# Substitutions in a minibinder against an oxygenase ferredoxin subunit

## The starting design

The starting design is a 73-residue minibinder that rests two helices and the loop between them against its target, the ferredoxin subunit of a non-heme iron oxygenase from Alphaproteobacteria. All structures and binding effects described here come from computation rather than measurement.

Target sequence: MQNNEWVNFCALDDIPEEGMHHIEMGEKWIVVYRLDDAVYATDNICPHAFALLSDGWLEDGVIECPLHGALFDVKNGAVLRGPADCAIRTYPVKIEQGRVFVDMAVQSA

Starting binder sequence: SKAAEYAREIRNYEIIFRMAFEGFLGDKALLRRYYGHLRAKFQRNRKRAKTKAEREMYAALIKLAEKYIKKAQ

Structure prediction before any mutation:
């Protein structure tokens, strides 16, 4: 059984349109992406190498890691192009009253 | 506070840059390109910064990137 752990991450206005905002939450480094009226969230550290995805390039819902150029789908974390070979973790997001909430609950593998 | 946030951001990049450097010692051209990209990003962000404190943070980050570009020679 899974409990939600919604954390007030930032104001929606902190995220540029078609842009990113990042925060460290304890030991977790998280980035959020704003695509039109939707917001998505992933780990901010590229799973291939120690680099921040928020330092890369976001285009049409695809994030490019700035170190080796791996491509990921920000909506579901899928690898679209190597050299990375595993998905990035995603987190549920909701927007309420102009605030972005991220569900930090631990998920079963 | 904003001052604490900026100090944390600088510290985080110190960690990230060190880990990248230690992880890819055998590919200095890659490291120079990576740190160069970050230096350029920090320069653009400094130009857009609205406060002196934010500009000072990016100035520190630029110096950090320059240090690592030099280390990757």
């Amino acid at each position: 059984m899974q409990n939600n752990e919604w954390v007030n991450f930032c104001a929606l206005d902190d995220i540029p349109e078609e842009g990113m905002h990042h925060i460290e939450m304890g030991e977790k480094w998280i980035v959020v992406y704003r695509l039109d009226d939707a917001v998505y969230a992933t780990d901010n550290i590229c799973p291939h190498a120690f680099a921040l995805l928020s330092d890369g390039w976001l285009e049409d819902g695809v994030i490019e890691c700035p170190l080796h150029g791996a491509l990921f789908d920000v909506k579901n974390g899928a690898v679209l192009r190597g050299p990375a070979d595993c998905a990035i973790r995603t987190y549920p997001v909701k927007i309420e009253q102009g605030r972005v909430f991220v569900d930090m609950a631990v998920q079963s593998a | 506070s904003k001052a604490a946030e900026y100090a944390r951001e600088i510290r985080n990049y110190e960690i990230i840059f060190r880990m990248a450097f230690e992880g890819f010692l055998g590919d200095k051209a890659l490291l120079r390109r990576y740190y160069g990209h970050l230096r350029a990003k920090f320069q653009r962000n400094r130009k857009r910064a609205k406060t002196k404190a934010e500009r000072e943070m990016y100035a520190a980050l630029i110096k950090l990137a320059e240090k690592y570009i030099k280390k990757a020679q």

On helix 1 of the binder, Glu9 and Asn12 form hydrogen bonds with target His22 and Glu24, respectively. Binder Tyr13 lies against target Leu52 and hydrogen-bonds to Asp55. Binder Ile16 sits among target Trp29, Phe50 and Leu52, and binder Met19 also meets Phe50.

Phe24 in the binder's loop and Leu30 on helix 2 both touch target Leu67 and His68. Further along helix 2, Tyr34 covers target Ala51, Pro66 and Leu67. Binder His37, Leu38 and Lys41 gather around target Asp55, with His37 also resting on target Trp57.

## Variant 1: I16L

I16L, on helix 1, leaves predicted binding about the same. Binder Ile16 touches target Trp29, Phe50 and Leu52, while leucine keeps Trp29 and Leu52 but misses Phe50. An aliphatic side chain of equal size apparently serves this hydrophobic patch about as well despite its different branching. The starting design remains the running best.

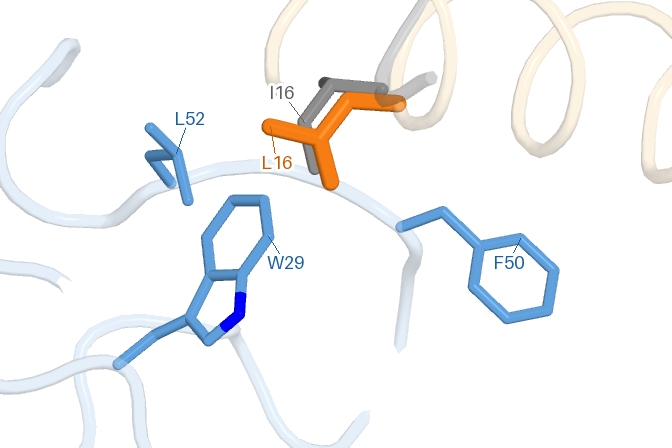
I16L beside target Trp29, Phe50 and Leu52, with the old side chain in gray, the new one in orange and target residues in blue. The close-ups each come from a single predicted structure, whose polar contacts are dashed; the discussion ignores those that don't recur across predictions.

## Variant 2: L38D

With L38D, on helix 2, predicted binding is far weaker. Binder Leu38 rests against target Asp55, but the variant cannot be placed reliably on the target, so its contacts are unknown. A plausible cause is repulsion between the new carboxylate and that of Asp55. Leu38 stays.

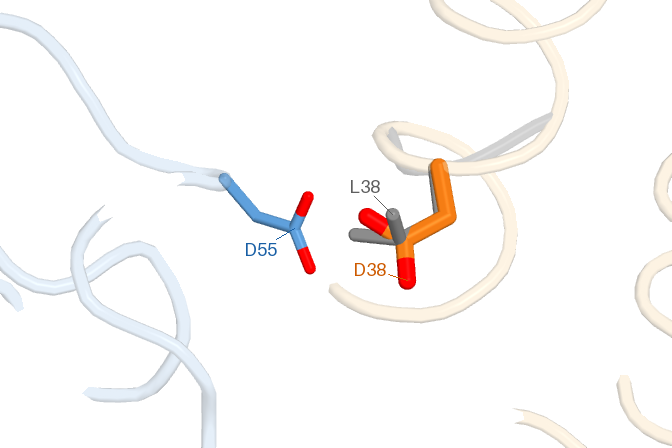
L38D near target Asp55, with the variant laid onto the earlier design's pose.

## Variant 3: Y13T

Y13T comes out far behind in the prediction. From helix 1, binder Tyr13 lays its ring against target Leu52 and Asp55 and makes a hydrogen bond to the latter. Threonine holds no lasting contact with the target. It also carries a hydroxyl group, but is probably too short to reach the same partners, and the substitution is dropped.

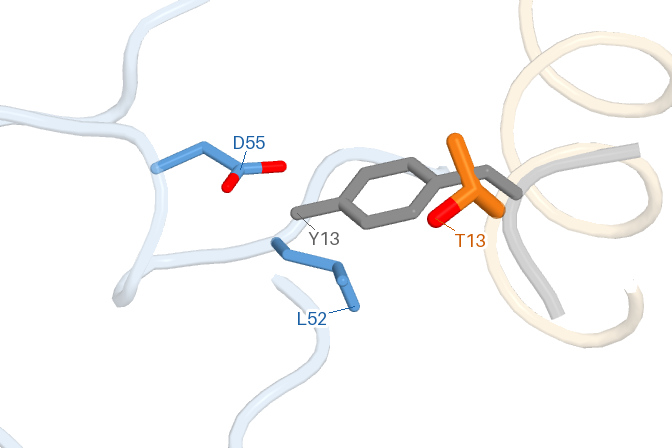
Y13T with target Leu52 and Asp55.

## Variant 4: Y34M

The calculation strongly disfavors Y34M, on helix 2. Where binder Tyr34 spans target Ala51, Pro66 and Leu67, methionine reaches only Leu67. Binder Glu9 also ceases to sit near the like charge of target Glu24, but any relief is evidently insufficient. Aromatic rings often stack well on proline, and a flexible chain may be a poor replacement for that flat face. Tyr34 is retained.

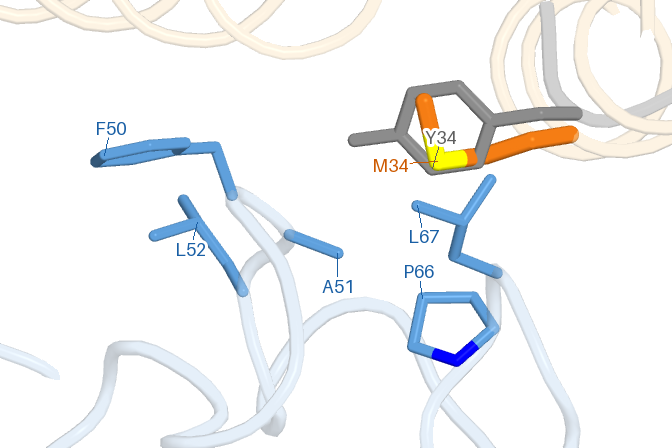
Y34M with target Phe50, Ala51, Leu52, Pro66 and Leu67.

## Variant 5: L38Q

L38Q makes predicted binding much weaker. Glutamine still touches target Asp55, as leucine does, but other contacts disappear. Binder His37 and Lys41 lose their hydrogen bonds to the target backbone at Asp55 and Ser54, and binder Ile16 leaves target Phe50. Leucine may therefore help seat helix 2 in a way that even an uncharged polar residue cannot. The starting design is still the running best.

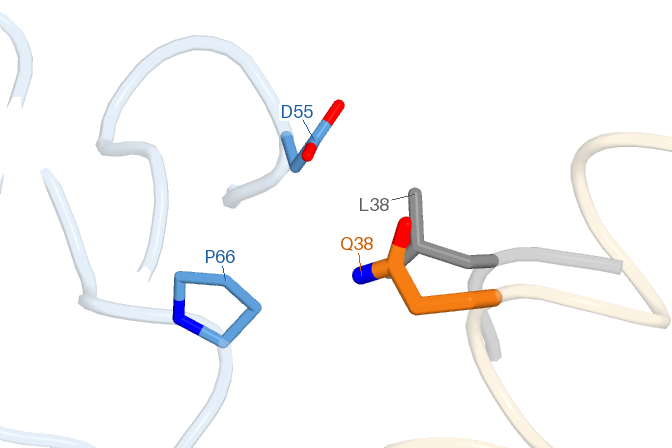
L38Q with target Asp55 and Pro66.

## Variant 6: N12M

N12M, on helix 1, comes out ahead in the prediction. Binder Asn12 touches target Glu24 and Trp29 and hydrogen-bonds to Glu24, whereas methionine lies against Trp29 and Leu52. The close approach of binder Glu9 to target Glu24 also disappears.

An exposed hydrogen bond competes with water, so exchanging it for more hydrophobic coverage plausibly pays, perhaps helped by reduced charge repulsion. N12M is carried forward as the running best.

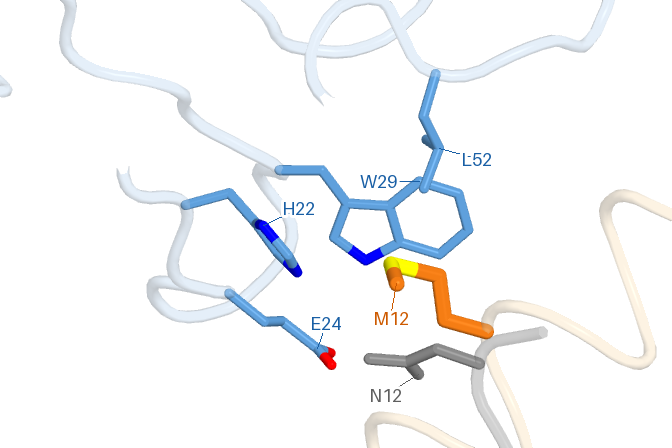
N12M with target His22, Glu24, Trp29 and Leu52.

## Variant 7: L30A

L30A comes out about level with the running best in the prediction. Binder Leu30, on helix 2, contacts target Leu67 and His68, which alanine only grazes. Elsewhere, binder Phe24 gains a contact with target His48, and binder Lys41 loses its packing against Asp55. The leucine's bulk seems dispensable, though the new loop contact may offset its loss. The substitution is not kept.

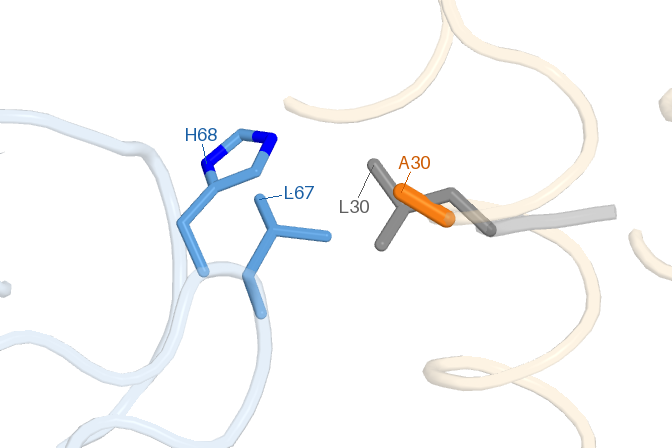
L30A with target Leu67 and His68.

## Variant 8: F24N

Predicted binding is stronger with F24N, in the binder's loop. Phenylalanine leans on target Ala49, Leu67 and His68, and asparagine replaces those contacts with a hydrogen bond to His68. Binder Leu30 no longer touches His68, and binder Lys41 loses packing against target Asp55 while keeping its salt bridge.

Target His68 may be better served by a polar partner than by a bulky ring, even with less packing overall. The running best now carries N12M/F24N.

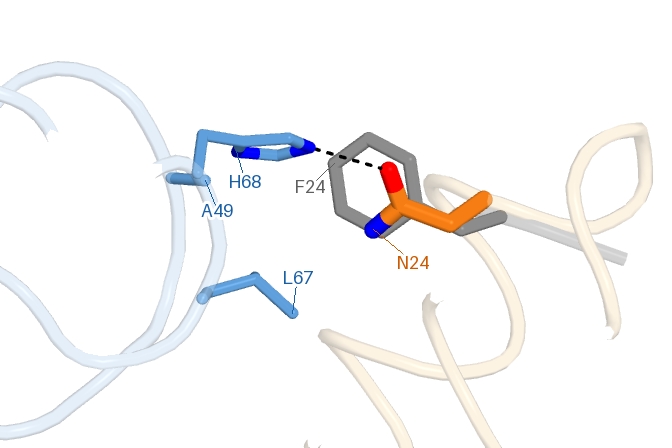
F24N with target Ala49, Leu67 and His68.

## Variant 9: L38F

L38F is heavily disfavored by the calculation. Phenylalanine preserves leucine's contact with target Asp55, yet binder Tyr13 loses target Leu52, binder Ile16 loses Trp29 and binder Tyr34 loses Ala51. Losses on both helices suggest that the larger ring shifts the binder's seating, so being hydrophobic appears insufficient at this position. Leu38 stays.

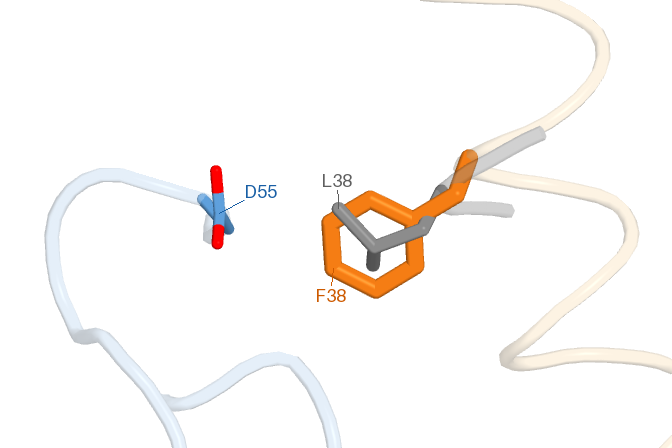
L38F with target Asp55.

## Variant 10: Y34D/L38V/K41N

Y34D/L38V/K41N, all on helix 2, falls far behind in the prediction. In the running best, binder Tyr34 covers target Ala51, Pro66 and Leu67, and binder Leu38 touches Asp55. Binder Lys41 forms a salt bridge with Asp55 and a hydrogen bond to the backbone of target Ser54.

The variant has no dependable bound arrangement, so its contacts cannot be read. Removing a ring, a leucine and a positive charge together probably undermines this helix's grip, but no single substitution can be blamed. None is kept.

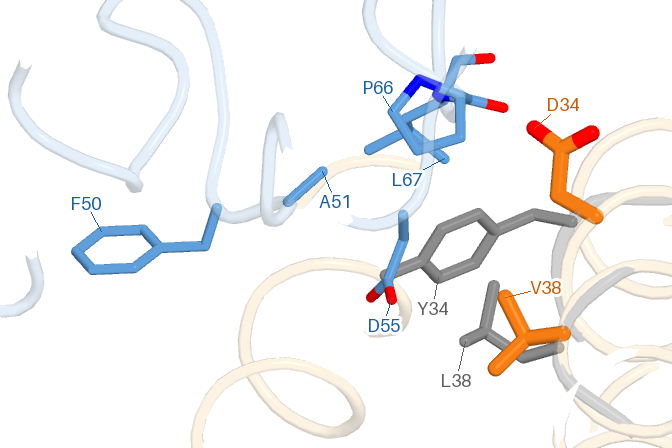
Y34D/L38V with target Phe50, Ala51, Asp55, Pro66 and Leu67, with the variant laid onto the earlier design's pose.

## Variant 11: E9T

With E9T, on helix 1, predicted binding is much weaker. Binder Glu9 hydrogen-bonds to target His22, while threonine finds no consistent partner. Binder Tyr34 also loses target Ala51. Glutamate's length and carboxylate are probably what let it engage the histidine, and it is retained.

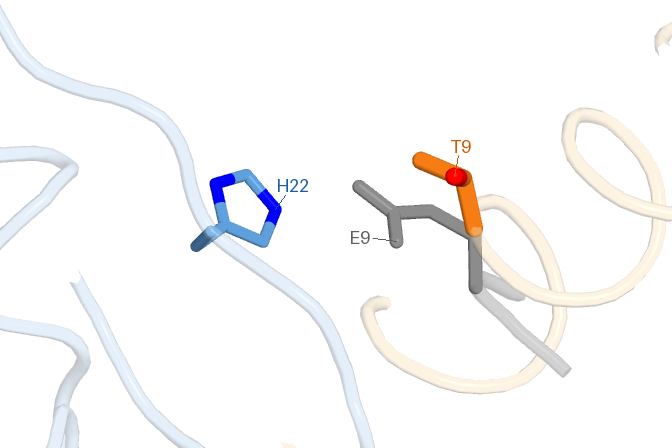
E9T with target His22.

## Variant 12: I16N

The prediction puts I16N far behind the running best. Of isoleucine's partners on the target, Trp29, Phe50 and Leu52, asparagine keeps only Phe50. New packing of binder Arg8 against target Glu24, and of binder Lys41 against Asp55, does not make up the difference. An amide in this nonpolar patch likely gives up water without gaining hydrogen bonds in return. The substitution is discarded.

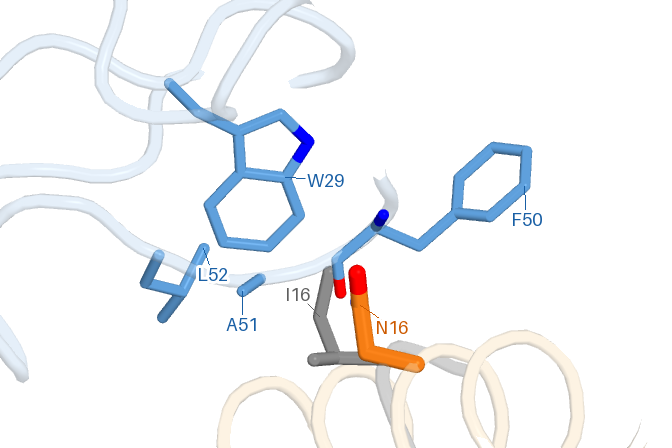
I16N with target Trp29, Phe50, Ala51 and Leu52.

## Variant 13: I16W

I16W gives far weaker predicted binding. Tryptophan retains isoleucine's contacts with target Trp29, Phe50 and Leu52 and adds Ile45, so the contacts alone do not explain the result. The large indole may fit only with strain. The running best remains N12M/F24N.

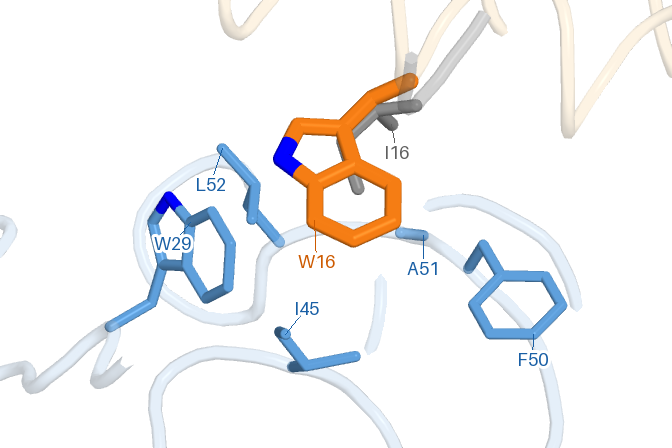
I16W with target Trp29, Ile45, Phe50, Ala51 and Leu52.

## Variant 14: R11K/I16V/Q43K

R11K/I16V/Q43K is favored by the calculation. Binder positions 11, on helix 1, and 43, on helix 2, have no persistent target contact before or after. Val16 keeps isoleucine's contacts with target Trp29, Phe50 and Leu52. Next to it, binder Ile15 gains target Phe50, while binder Tyr34 loses Ala51.

The smaller valine may let helix 1 settle more snugly, but the substitutions arrive together and the gain cannot be assigned to any one. All three join N12M/F24N in the running best.

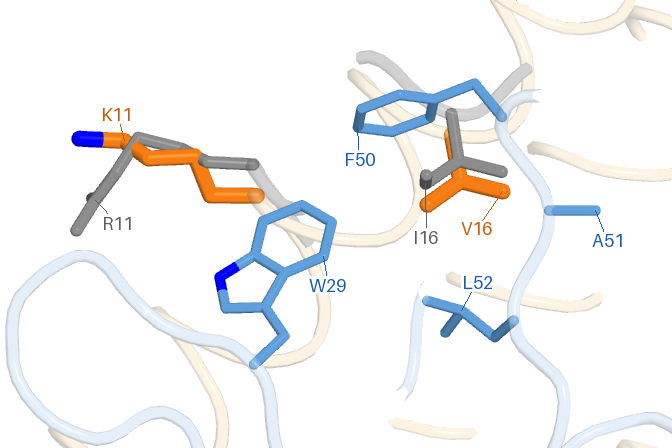
R11K/I16V with target Trp29, Phe50, Ala51 and Leu52.

## Variant 15: R8K

Predicted binding is essentially unchanged by R8K, on helix 1. Arginine and lysine each only brush target Glu24. The positive charge is preserved at a marginal contact, which probably explains the indifference. The running best keeps Arg8.

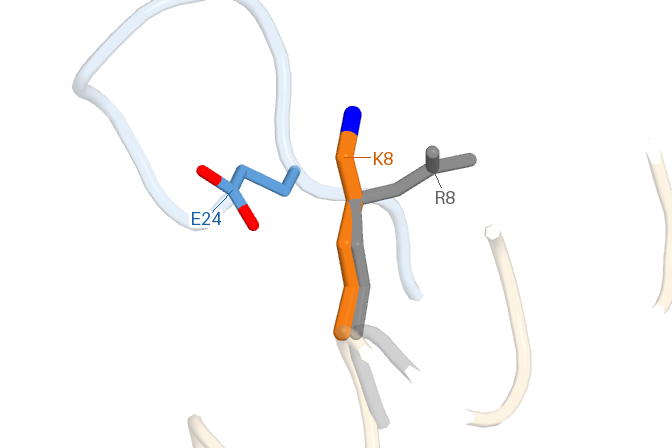
R8K with target Glu24.

## Variant 16: K41I

K41I is strongly disfavored by the calculation. Isoleucine touches target Asp55, but can form neither lysine's salt bridge to that residue nor its hydrogen bond to the backbone of target Ser54. The charged amino group appears to be what matters at this part of helix 2, and Lys41 stays.

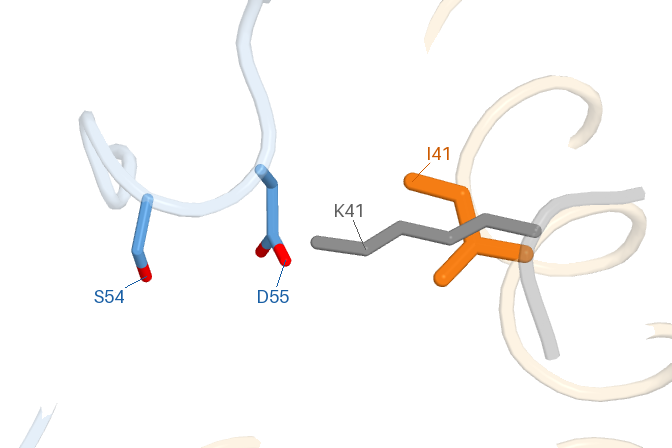
K41I with target Ser54 and Asp55.

## Variant 17: Y34L

Y34L comes out far behind in the prediction. Leucine touches target Pro66 and Leu67, just as tyrosine does in the running best, so the contact partners offer no explanation. Taken with Y34M, the result suggests that tyrosine's broad ring fits this surface better than a nonaromatic hydrophobic side chain. Tyr34 is retained.

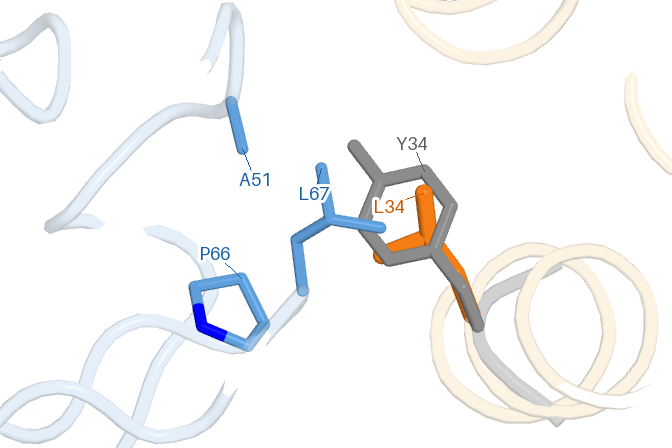
Y34L with target Ala51, Pro66 and Leu67.

## The final design: R11K/N12M/I16V/F24N/Q43K

The overall best is variant 14, which carries R11K/N12M/I16V/F24N/Q43K. Its predicted binding is far stronger than that of the starting design, and its interface is modelled with confidence.

Final binder sequence: SKAAEYAREIKMYEIVFRMAFEGNLGDKALLRRYYGHLRAKFKRNRKRAKTKAEREMYAALIKLAEKYIKKAQ

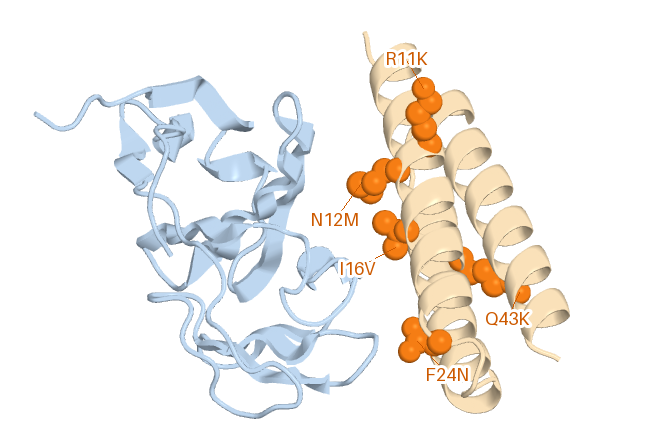
The whole final complex, with the target in pale blue, the binder in pale orange and the side chains that differ from the start as orange spheres.

## What this target wants from a binder

On the target's hydrophobic patch of Trp29, Phe50 and Leu52, the predictions favor nonpolar side chains of moderate size, supplied by binder Met12, Ile15, Val16 and Met19. Position 16 accommodates valine, isoleucine or leucine, while polar asparagine and bulky tryptophan are strongly disfavored.

Around target Asp55, they favor a tyrosine at binder position 13 that both packs and hydrogen-bonds, a leucine at 38 and a positively charged lysine at 41. Binder His37 adds a hydrogen bond to the target backbone, though no variant tests it. The calculation argues against threonine at 13, isoleucine at 41, and an acidic, polar or aromatic residue at 38.

Elsewhere, the predictions favor tyrosine over methionine or leucine at binder position 34, against target Pro66 and Leu67. They also favor hydrogen-bonding partners for the target's histidines: glutamate rather than the shorter threonine at 9 for His22, and asparagine rather than phenylalanine at 24 for His68. Binder positions 8 and 30 appear more forgiving, judging from the one substitution tried at each.